Our starting design is a nanobody, set against a DUF1684 domain-containing protein from Bacteroidota.

The target: MLLFLFVLGVLSGSAQKIDARGYMDSIKAFRADYIQTHELLTSAEQKALLRFYPLDPKYRVVAHFEKFTDSPWFPMATSGKTPQIQRKYGRLTFSMHDTVVHLTIYQSQALMQKAATHDYLFIPFTDATSGIDSYGGGRYIDCAVNDIRSGIMVLDFNKAYNPYCAYATGYNCPIPPRENDLSVAIQAGEKNYGKLH

The starting nanobody: QVQLQESGGGLVQAGGSLRLSCAASAAIGSRSYMGWYRQAPGKERAAAAAASSGGETYAADSVKGRFTISRDNAKNTVYLQMNSLKPEDTAVYYCAALRRSVDASDYWGQGTQVTVSS

A model of the two together, with the target as the first chain:
């Protein structure tokens, strides 16, 4: 009894520390690159107004993936006059705070037709923070076909980012479909930009 | 707005080599890739070589083993080393920065002519 508890405690703690440090270094590098290379917000003053939730490993989840068959191409609504042609690629199912939730993954027709981006997949979403702590127009996560392995995908909300429309007018930003409005609060990724536009 | 400037084109004999450069006016992040497209006379613009955000490279079948793409992130520059050039490689070569995202516009250079004489 006591030996099993000691052994389990030591192994669990050591594994978590190693994985957490490696993951934290990786996700810190991702965020640093996002800030440094932001193509719209290029000045140090503008970049200083980018806001983020603290990096939190619990918002990196394992999702079950179910691919859709025979999904039609459709015009996804955008903030501008021109819709973007997308299709439903599949559905992610995962647990957040002991609540089972779903997100649809979309595939962009325009990006699929390019050799270098043919594997691009798109997850627009809103959640309970949208319009409060995070951009009211929702947030995006980018992923790729090869992120799906054996019906499983790692979904990391620490990588969620604002559309350009959160910073400026004149962009044609996809509006997250209602089916991707999560009932839970996703307190990870990018927050409201620190200057009203 | 990011601007792309190509250089290094010109006239070269078949079997020869050229190195194209593309300098970006600002950093191109890991969420974007940089690549080279070419448009031969009477043909549509087609991908020649590209580097993904993860550092993986792509080359069209017609140039595999002959063209190599590389990046210098400190200089915001991507290079296309073209070896064993053939007359069918004659084209205008365009540098592009393509974003792996739905909300960004692609950036294109003005192009540089490569002519391979037989």
């Amino acid at each position: 009894m006591l030996l099993f508890l000691f052994v389990l405690g030591v192994l669990s703690g050591s594994a978590q520390k190693i994985d957490a440090r490696g993951y934290m270094d990786s996700i810190k590098a991702f965020r640093a690159d996002y800030i440094q290379t932001h193509e719209l917000l290029t000045s140090a003053e503008q970049k200083a107004l980018l806001r983020f939730y603290p990096l939190d490993p619990k918002y990196r989840v394992v999702a079950h993936f179910e691919k859709f068959t025979d999904s039609p191409w459709f015009p996804m609504a955008t903030s501008g006059k021109t819709p973007q042609i997308q299709r439903k690629y599949g559905r992610l199912t995962f647990s957040m705070h002991d609540t089972v939730v779903h997100l649809t993954i979309y595939q962009s027709q325009a990006l699929m037709q390019k050799a270098a981006t043919h594997d691009y997949l798109f997850i627009p979403f809103t959640d309970a923070t949208s319009g409060i702590d995070s951009y009211g127009g929702g947030r995006y996560i980018d992923c790729a076909v090869n992120d799906i392995r054996s019906g499983i995908m790692v979904l990391d909300f620490n990588k969620a980012y604002n559309p350009y429309c959160a910073y400026a007018t004149g962009y044609n930003c996809p509006i997250p479909p209602r089916e991707n409005d999560l009932s839970v609060a996703i307190q990870a990724g990018e927050k409201n930009y620190g200057k009203l536009h | 707005q990011v601007q792309l400037q190509e250089s290094g084109g010109g006239l070269v004999q078949a079997g020869g080599s050229l190195r194209l450069s593309c300098a970006a006016s600002a950093a191109i992040g890991s969420r974007s890739y940089m690549g080279w497209y070419r448009q031969a006379p009477g043909k549509e613009r087609a991908a020649a070589a590209a580097a993904s955000s993860g550092g993986e490279t792509y080359a069209a079948d017609s140039v595999k083993g002959r063209f190599t793409i590389s990046r210098d992130n400190a200089k915001n520059t991507v290079y296309l080393q073209m070896n064993s050039l053939k007359p069918e490689d004659t084209a205008v070569y365009y540098c592009a920065a393509l974003r792996r995202s739905v909300d960004a516009s692609d950036y294109w250079g003005q192009g540089t002519q490569v002519t391979v004489s037989s």

Every structure and outcome here comes from computation, with nothing measured. Numbering is sequential along each chain, rather than by an antibody scheme.

The binder's CDR1 loop lies along a target helix, near Asp33 and Thr37. CDR3 reaches the target's aromatic patch of Tyr120, Phe122, Tyr140 and Tyr164, and forms salt bridges with nearby Glu39, Lys114 and Asp119. Each trial is compared with the baseline, the best design so far. Replacements are always in the binder, and the partners they touch belong to the target.

## Trial 1

We begin with p.Arg99Tyr + p.Ser101Gln in CDR3. Arg99 pairs with the target's Glu39 and hydrogen-bonds to Tyr164; Ser101 grazes Leu111, Tyr120 and Tyr161. According to the prediction, the variant binds worse than the baseline. No reliable pose emerges, perhaps because tyrosine cannot supply the positive charge.

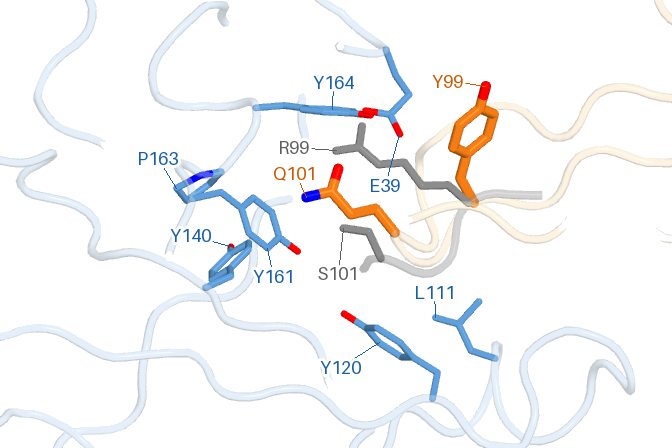
Here is p.Arg99Tyr + p.Ser101Gln near target Glu39 and Tyr164, with old side chains gray, new ones orange and target residues blue. Dashes in these pictures mark polar contacts in a single prediction; some don't hold up in repeat predictions, and the text doesn't count them.

## Trial 2

Next comes p.Ala27Gly + p.Arg100Lys + p.Val102Thr. Ala27 touches the target's Thr37, Arg100 bonds to Asp119 and the Ala116 backbone, and Val102 nestles among aromatics. In a word, the prediction is "worse." The pose is uncertain; threonine's hydroxyl may suit that greasy patch poorly.

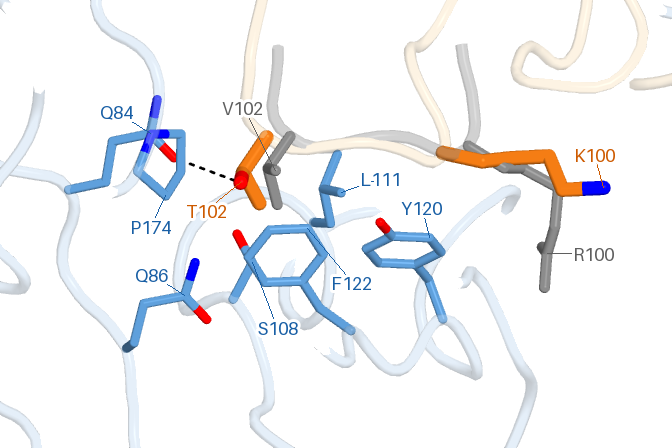
We see p.Val102Thr + p.Arg100Lys near target Tyr120 and Phe122.

## Trial 3

Now take p.Leu98Glu + p.Asp103Glu. Leu98 has no steady partner; Asp103 touches the target's Tyr140 and Tyr164, hydrogen-bonding to the latter's backbone. The pair seems to help predicted binding and becomes the baseline. Glu98 meets Ala116, while Glu103 keeps the old contacts and adds Pro163, plausibly through its longer reach. The binder's Arg31 also gains a salt bridge to target Asp142, though a few packing contacts elsewhere lapse.

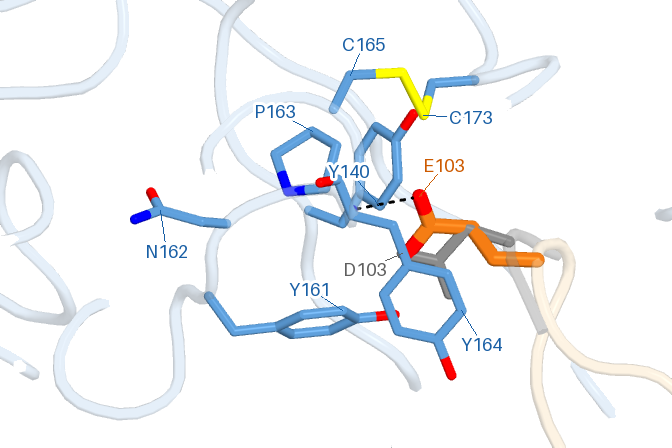
This is p.Asp103Glu beside target Tyr140, Pro163 and Tyr164.

## Trial 4

Consider p.Tyr33Val + p.Arg100Tyr + p.Val102Pro. Tyr33 rests on the target's Ala116, Arg100 pairs with Asp119, and Val102's backbone bonds to Gln84. By the model's reckoning, this is a far weaker binder. It finds no dependable pose; losing the charge or constraining the loop with proline could be responsible.

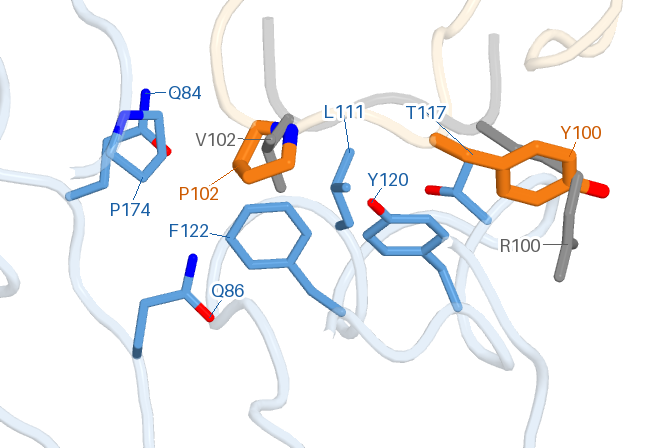
Target Gln84 and Tyr120 accompany p.Val102Pro + p.Arg100Tyr.

## Trial 5

We turn to p.Gly29Ala + p.Arg99Gly + p.Glu103Met. Gly29 skims the target helix, Arg99 pairs with Glu39, and Glu103 bonds to the Tyr164 backbone. The prediction has it binding far worse. Its placement is unresolved, possibly because both charged side chains are gone.

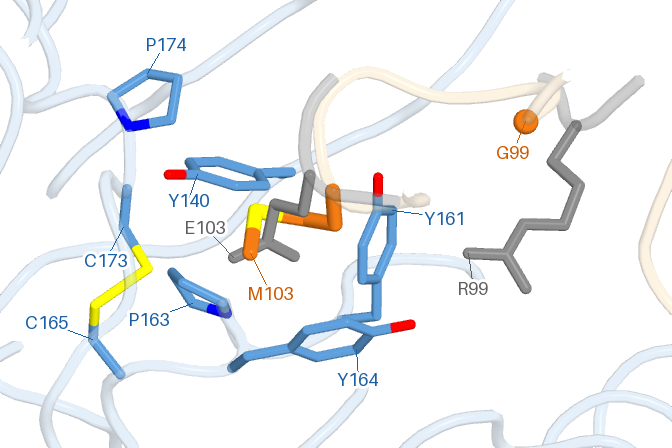
Here p.Glu103Met + p.Arg99Gly appears with target Tyr140 and Tyr164.

## Trial 6

In p.Ser30Asn + p.Arg99Gly + p.Val102Thr, the outgoing residues contact the target's Asp33, Glu39 and aromatic patch, respectively. I'd sum up the prediction as "much worse." No trustworthy pose forms. Glycine again removes a salt bridge, but its share of the damage is unknown.

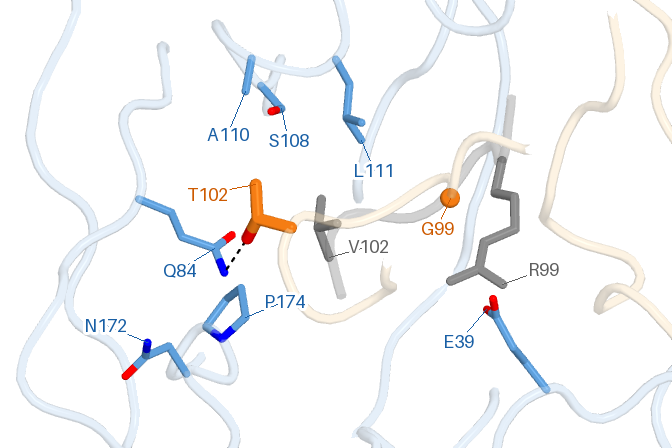
We see p.Val102Thr + p.Arg99Gly with target Glu39 and Pro174.

## Trial 7

Next is p.Ser32Tyr + p.Ser52Gly + p.Ser105Phe, one replacement in each CDR. None of these serines has a steady partner in the baseline. The set seems to help computed binding, and we carry it forward. Tyr32 packs and hydrogen-bonds with the target's Glu39, Phe105 covers Glu39, Leu40 and Tyr164, and Gly52 stays unengaged. The rings probably bury surface that serine cannot reach.

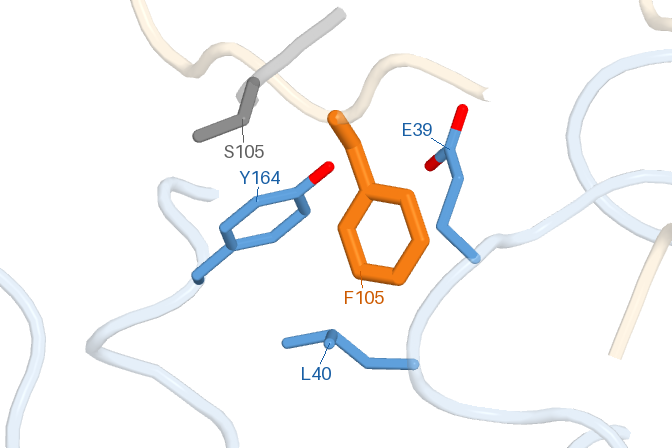
This is p.Ser105Phe beside target Glu39, Leu40 and Tyr164.

## Trial 8

Now p.Tyr33Phe + p.Ser101Phe. Tyr33 lies against the target's Ala116, and Ser101 currently hydrogen-bonds to Tyr161. The model reckons this a much weaker binder. Phe33 keeps its contact and Phe101 reaches Phe122 and Tyr140, but binder residues 99 and 105 lose contacts with target Tyr164. Bulk at 101 may displace its neighbors.

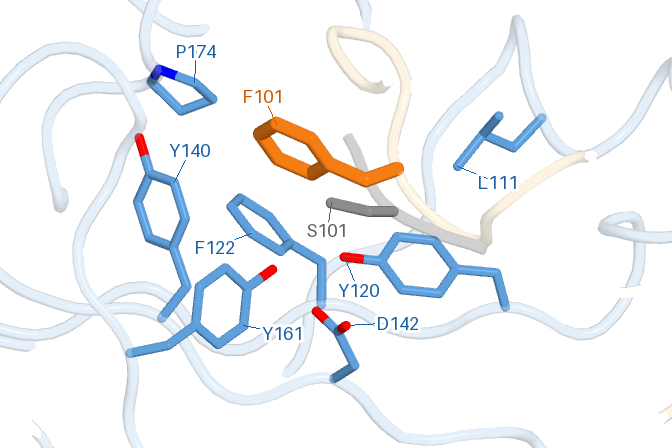
Target Phe122, Tyr140 and Tyr161 surround p.Ser101Phe.

## Trial 9

With p.Ser101Asp + p.Glu103Asp, we alter the residues bonded to the target's Tyr161 and Tyr164 backbone. Predicted binding is far worse, without a credible pose. The starting design accommodates Asp103, so I suspect the new charge at 101, near target Asp142, though shortening 103 may contribute.

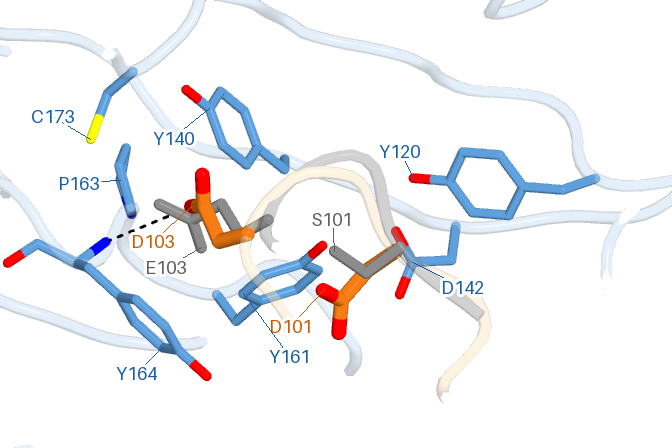
Here is p.Glu103Asp + p.Ser101Asp near target Asp142 and Tyr164.

## Trial 10

Take p.Arg31Lys + p.Arg99Lys. Arg31 touches the target's Tyr34 and pairs with Asp142; Arg99 engages Glu39 and Tyr164. My word for this prediction is "better," and the baseline takes both lysines. The salt bridges and the hydrogen bond to Tyr164 survive, while some packing and the binder's Ser101 hydrogen bond disappear. These contacts don't explain the gain.

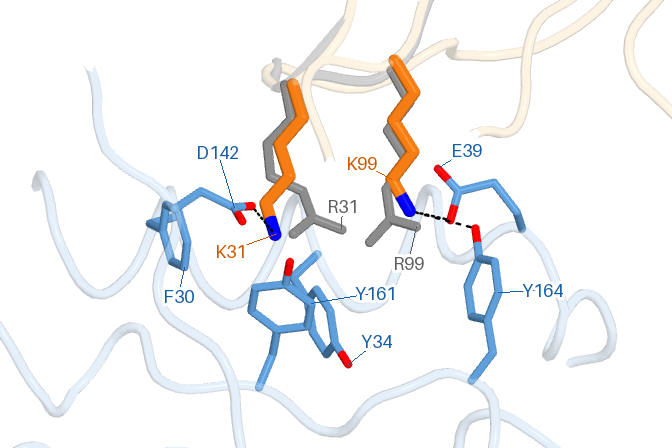
We see p.Arg99Lys + p.Arg31Lys with target Glu39 and Asp142.

## Trial 11

Next, p.Gly29Lys + p.Asp106Ser. Gly29 brushes the target's Asp33 and Thr37; Asp106 pairs with Lys114. The changes seem to hurt predicted binding badly. Lys29 now leans on the helix, but Ser106 has no steady partner, and the binder's Ser30 loses its backbone bond. The missing salt bridge is a plausible cause.

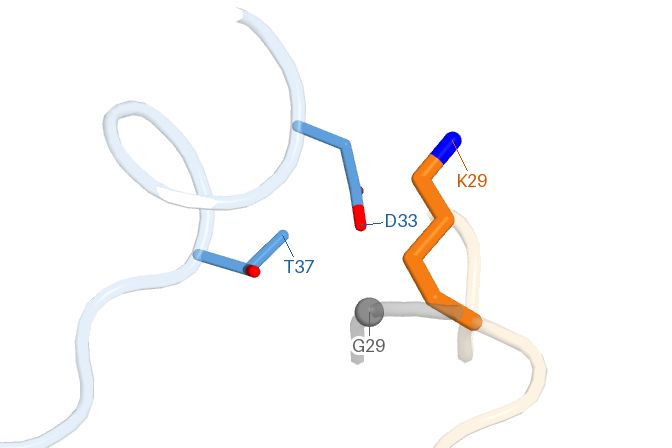
This is p.Gly29Lys beside target Asp33 and Thr37.

## Trial 12

Consider p.Ser30Ala + p.Tyr33Asn + p.Phe105Leu. Ser30 hydrogen-bonds to the target's Asp33, Tyr33 touches Ala116, and Phe105 covers Glu39 and Tyr164. As modelled, this binder is far weaker. Asn33 adds a bond to the Ala116 backbone and Leu105 keeps the same partners. However, Ala30 bonds only through its backbone and the binder's Tyr32 loses its hydrogen bond, suggesting a loosened CDR1.

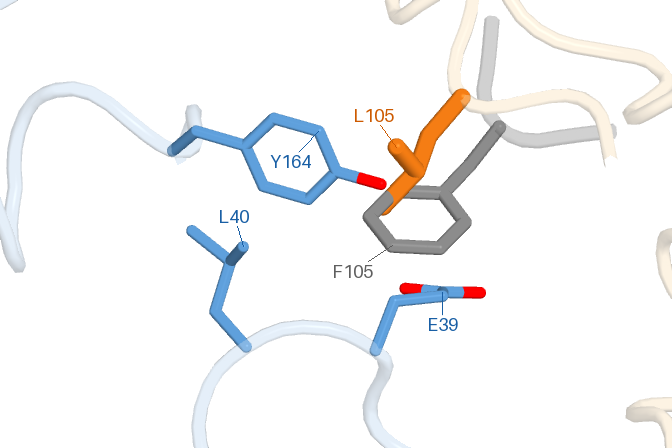
Target Glu39, Leu40 and Tyr164 flank p.Phe105Leu.

## Trial 13

Now p.Ile28Arg + p.Gly29Leu + p.Phe105Met. Ile28 and Gly29 lightly touch the target helix, while Phe105 lies over Glu39 and Tyr164. The prediction says it binds far worse. No convincing pose appears; crowding at the helix or loss of the flat ring could matter.

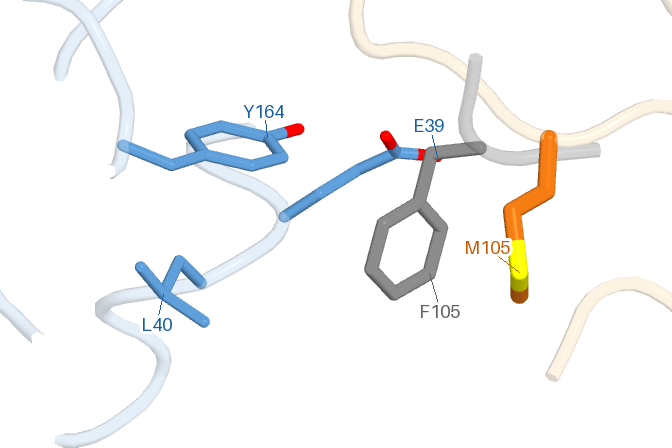
Here p.Phe105Met appears with target Glu39 and Tyr164.

## Trial 14

In p.Ser30Leu + p.Lys99Leu, we replace the partners of the target's Asp33 and Glu39. Briefly, the prediction is "far worse." Both leucines pack against those acids, but the side-chain hydrogen bonds and salt bridge vanish. Covering a carboxylate without a polar partner is probably costly.

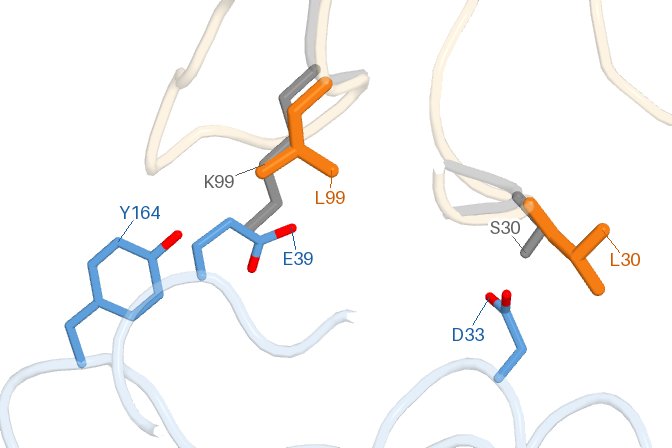
We see p.Lys99Leu + p.Ser30Leu facing target Glu39 and Asp33.

## Trial 15

Next comes p.Lys99Ser + p.Ser101Tyr. Lys99 bonds to the target's Glu39 and Tyr164; Ser101 is loosely surrounded by Leu111, Tyr120, Asp142 and Tyr161. Computed binding appears to suffer greatly. Tyr101 reaches Tyr140, Tyr161 and Tyr164, but the pose shifts, Ser99 abandons Glu39, and CDR1 loses its bonds to Asp33 and Glu39. The new packing apparently cannot compensate.

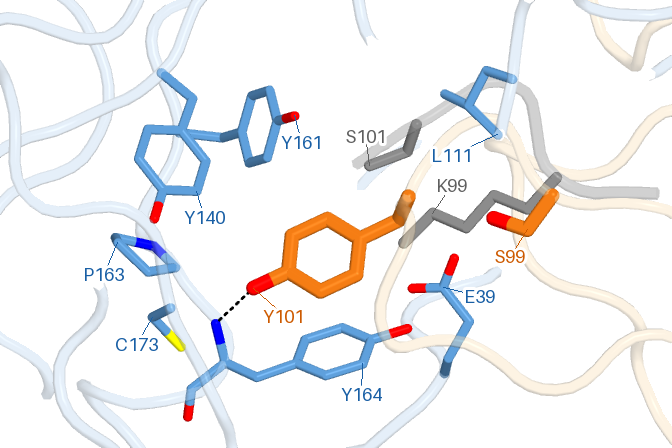
This is p.Ser101Tyr + p.Lys99Ser near target Glu39, Tyr161 and Tyr164.

## Trial 16

Take p.Ala27Gln + p.Arg100Thr + p.Phe105Arg. Ala27 grazes the target helix, Arg100 holds Ala116, Thr117 and Asp119, and Phe105 covers Glu39 and Tyr164. The model judges it a far weaker binder and cannot place it confidently. Threonine presumably lacks the reach and charge to hold that loop.

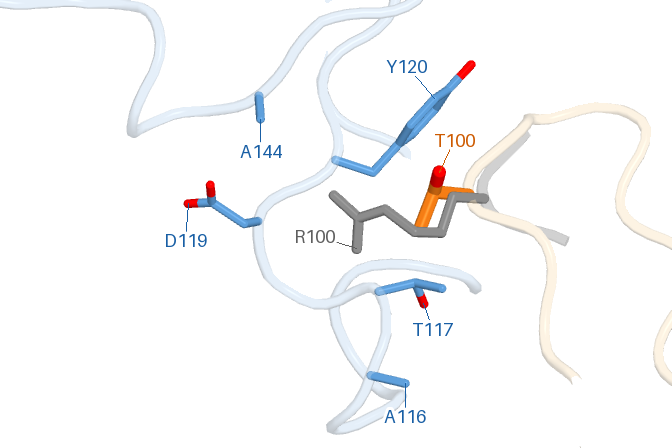
Target Ala116, Thr117 and Asp119 accompany p.Arg100Thr.

## Trial 17

Now p.Glu98Asp + p.Lys99Gln + p.Ser101Thr. Glu98 by now pairs with the target's Lys114, Lys99 pairs with Glu39, and Ser101 makes only glancing contacts. Binding is predicted to be much worse, with no settled pose. Even these modest changes shorten one charged side chain and neutralize another, which may weaken both pairings.

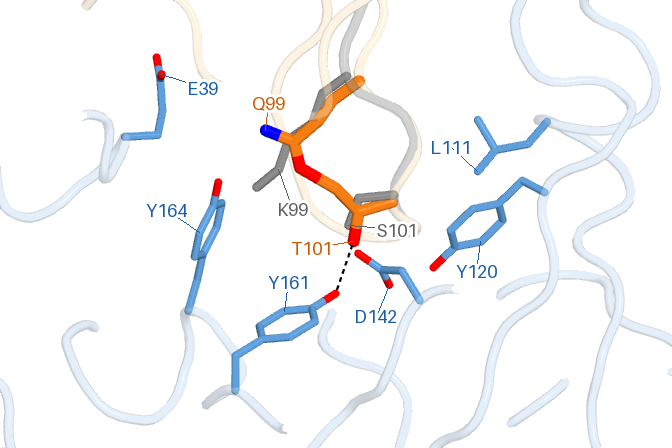
Here is p.Lys99Gln + p.Ser101Thr near target Glu39 and Tyr161.

## Trial 18

Consider p.Ser30Leu + p.Val102Pro + p.Glu103Asn. Ser30 bonds to the target's Asp33, Val102's backbone to Gln84 and Tyr120, and Glu103 to the Tyr164 backbone. The computed verdict is "far worse." Leu30 loses the side-chain bond, and Asn103 merely touches Tyr164. Pro102 loses its Pro174 contact and the Tyr120 bond, the latter plausibly because proline has no backbone NH.

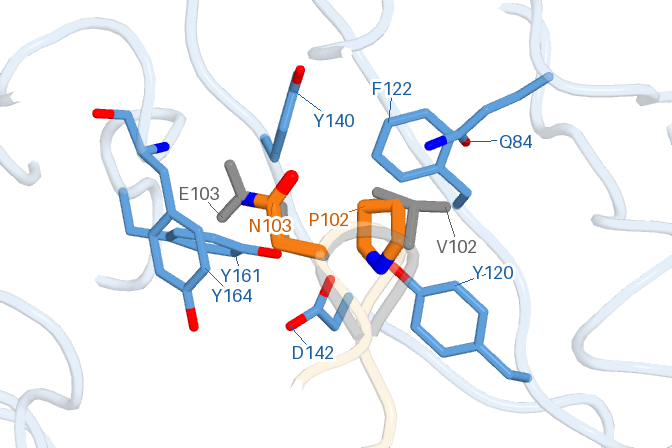
We see p.Val102Pro + p.Glu103Asn with target Gln84, Tyr120 and Tyr164.

## What this target wants

The best design comes from trial 10, carrying p.Arg31Lys + p.Ser32Tyr + p.Ser52Gly + p.Leu98Glu + p.Arg99Lys + p.Asp103Glu + p.Ser105Phe. It is predicted to bind far better than the start, with a confidently modelled interface.

Its sequence: QVQLQESGGGLVQAGGSLRLSCAASAAIGSKYYMGWYRQAPGKERAAAAAAGSGGETYAADSVKGRFTISRDNAKNTVYLQMNSLKPEDTAVYYCAAEKRSVEAFDYWGQGTQVTVSS

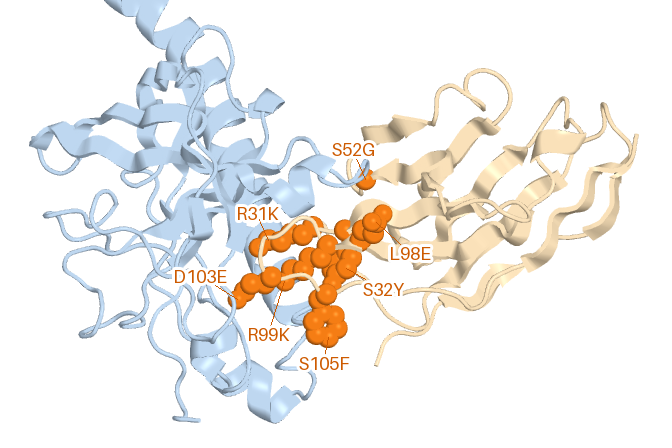
The whole final complex shows the target pale blue, the binder pale orange and side chains differing from the start as orange spheres.

No replacement is tested alone, so these preferences are inferences. The predictions favor matched charges: binder Lys31, Lys99 and Arg100 facing target Asp142, Glu39 and Asp119, and binder Glu98 and Asp106 facing target Lys114.

At the target's aromatic patch, they favor a compact, hydrophobic Val102 with its backbone free to bond, and Glu103 reaching Pro163 and Tyr164. Around that core, binder Ser30 offers a hydroxyl to target Asp33, binder Tyr32 and Phe105 lay rings over target Glu39, and binder Tyr33 and Tyr58 rest on target Ala116.

The predictions discourage removing the positive charge at binder positions 99 or 100, putting threonine or proline at 102, and enlarging Gly29 or Ser101, even where a bigger side chain makes new contacts.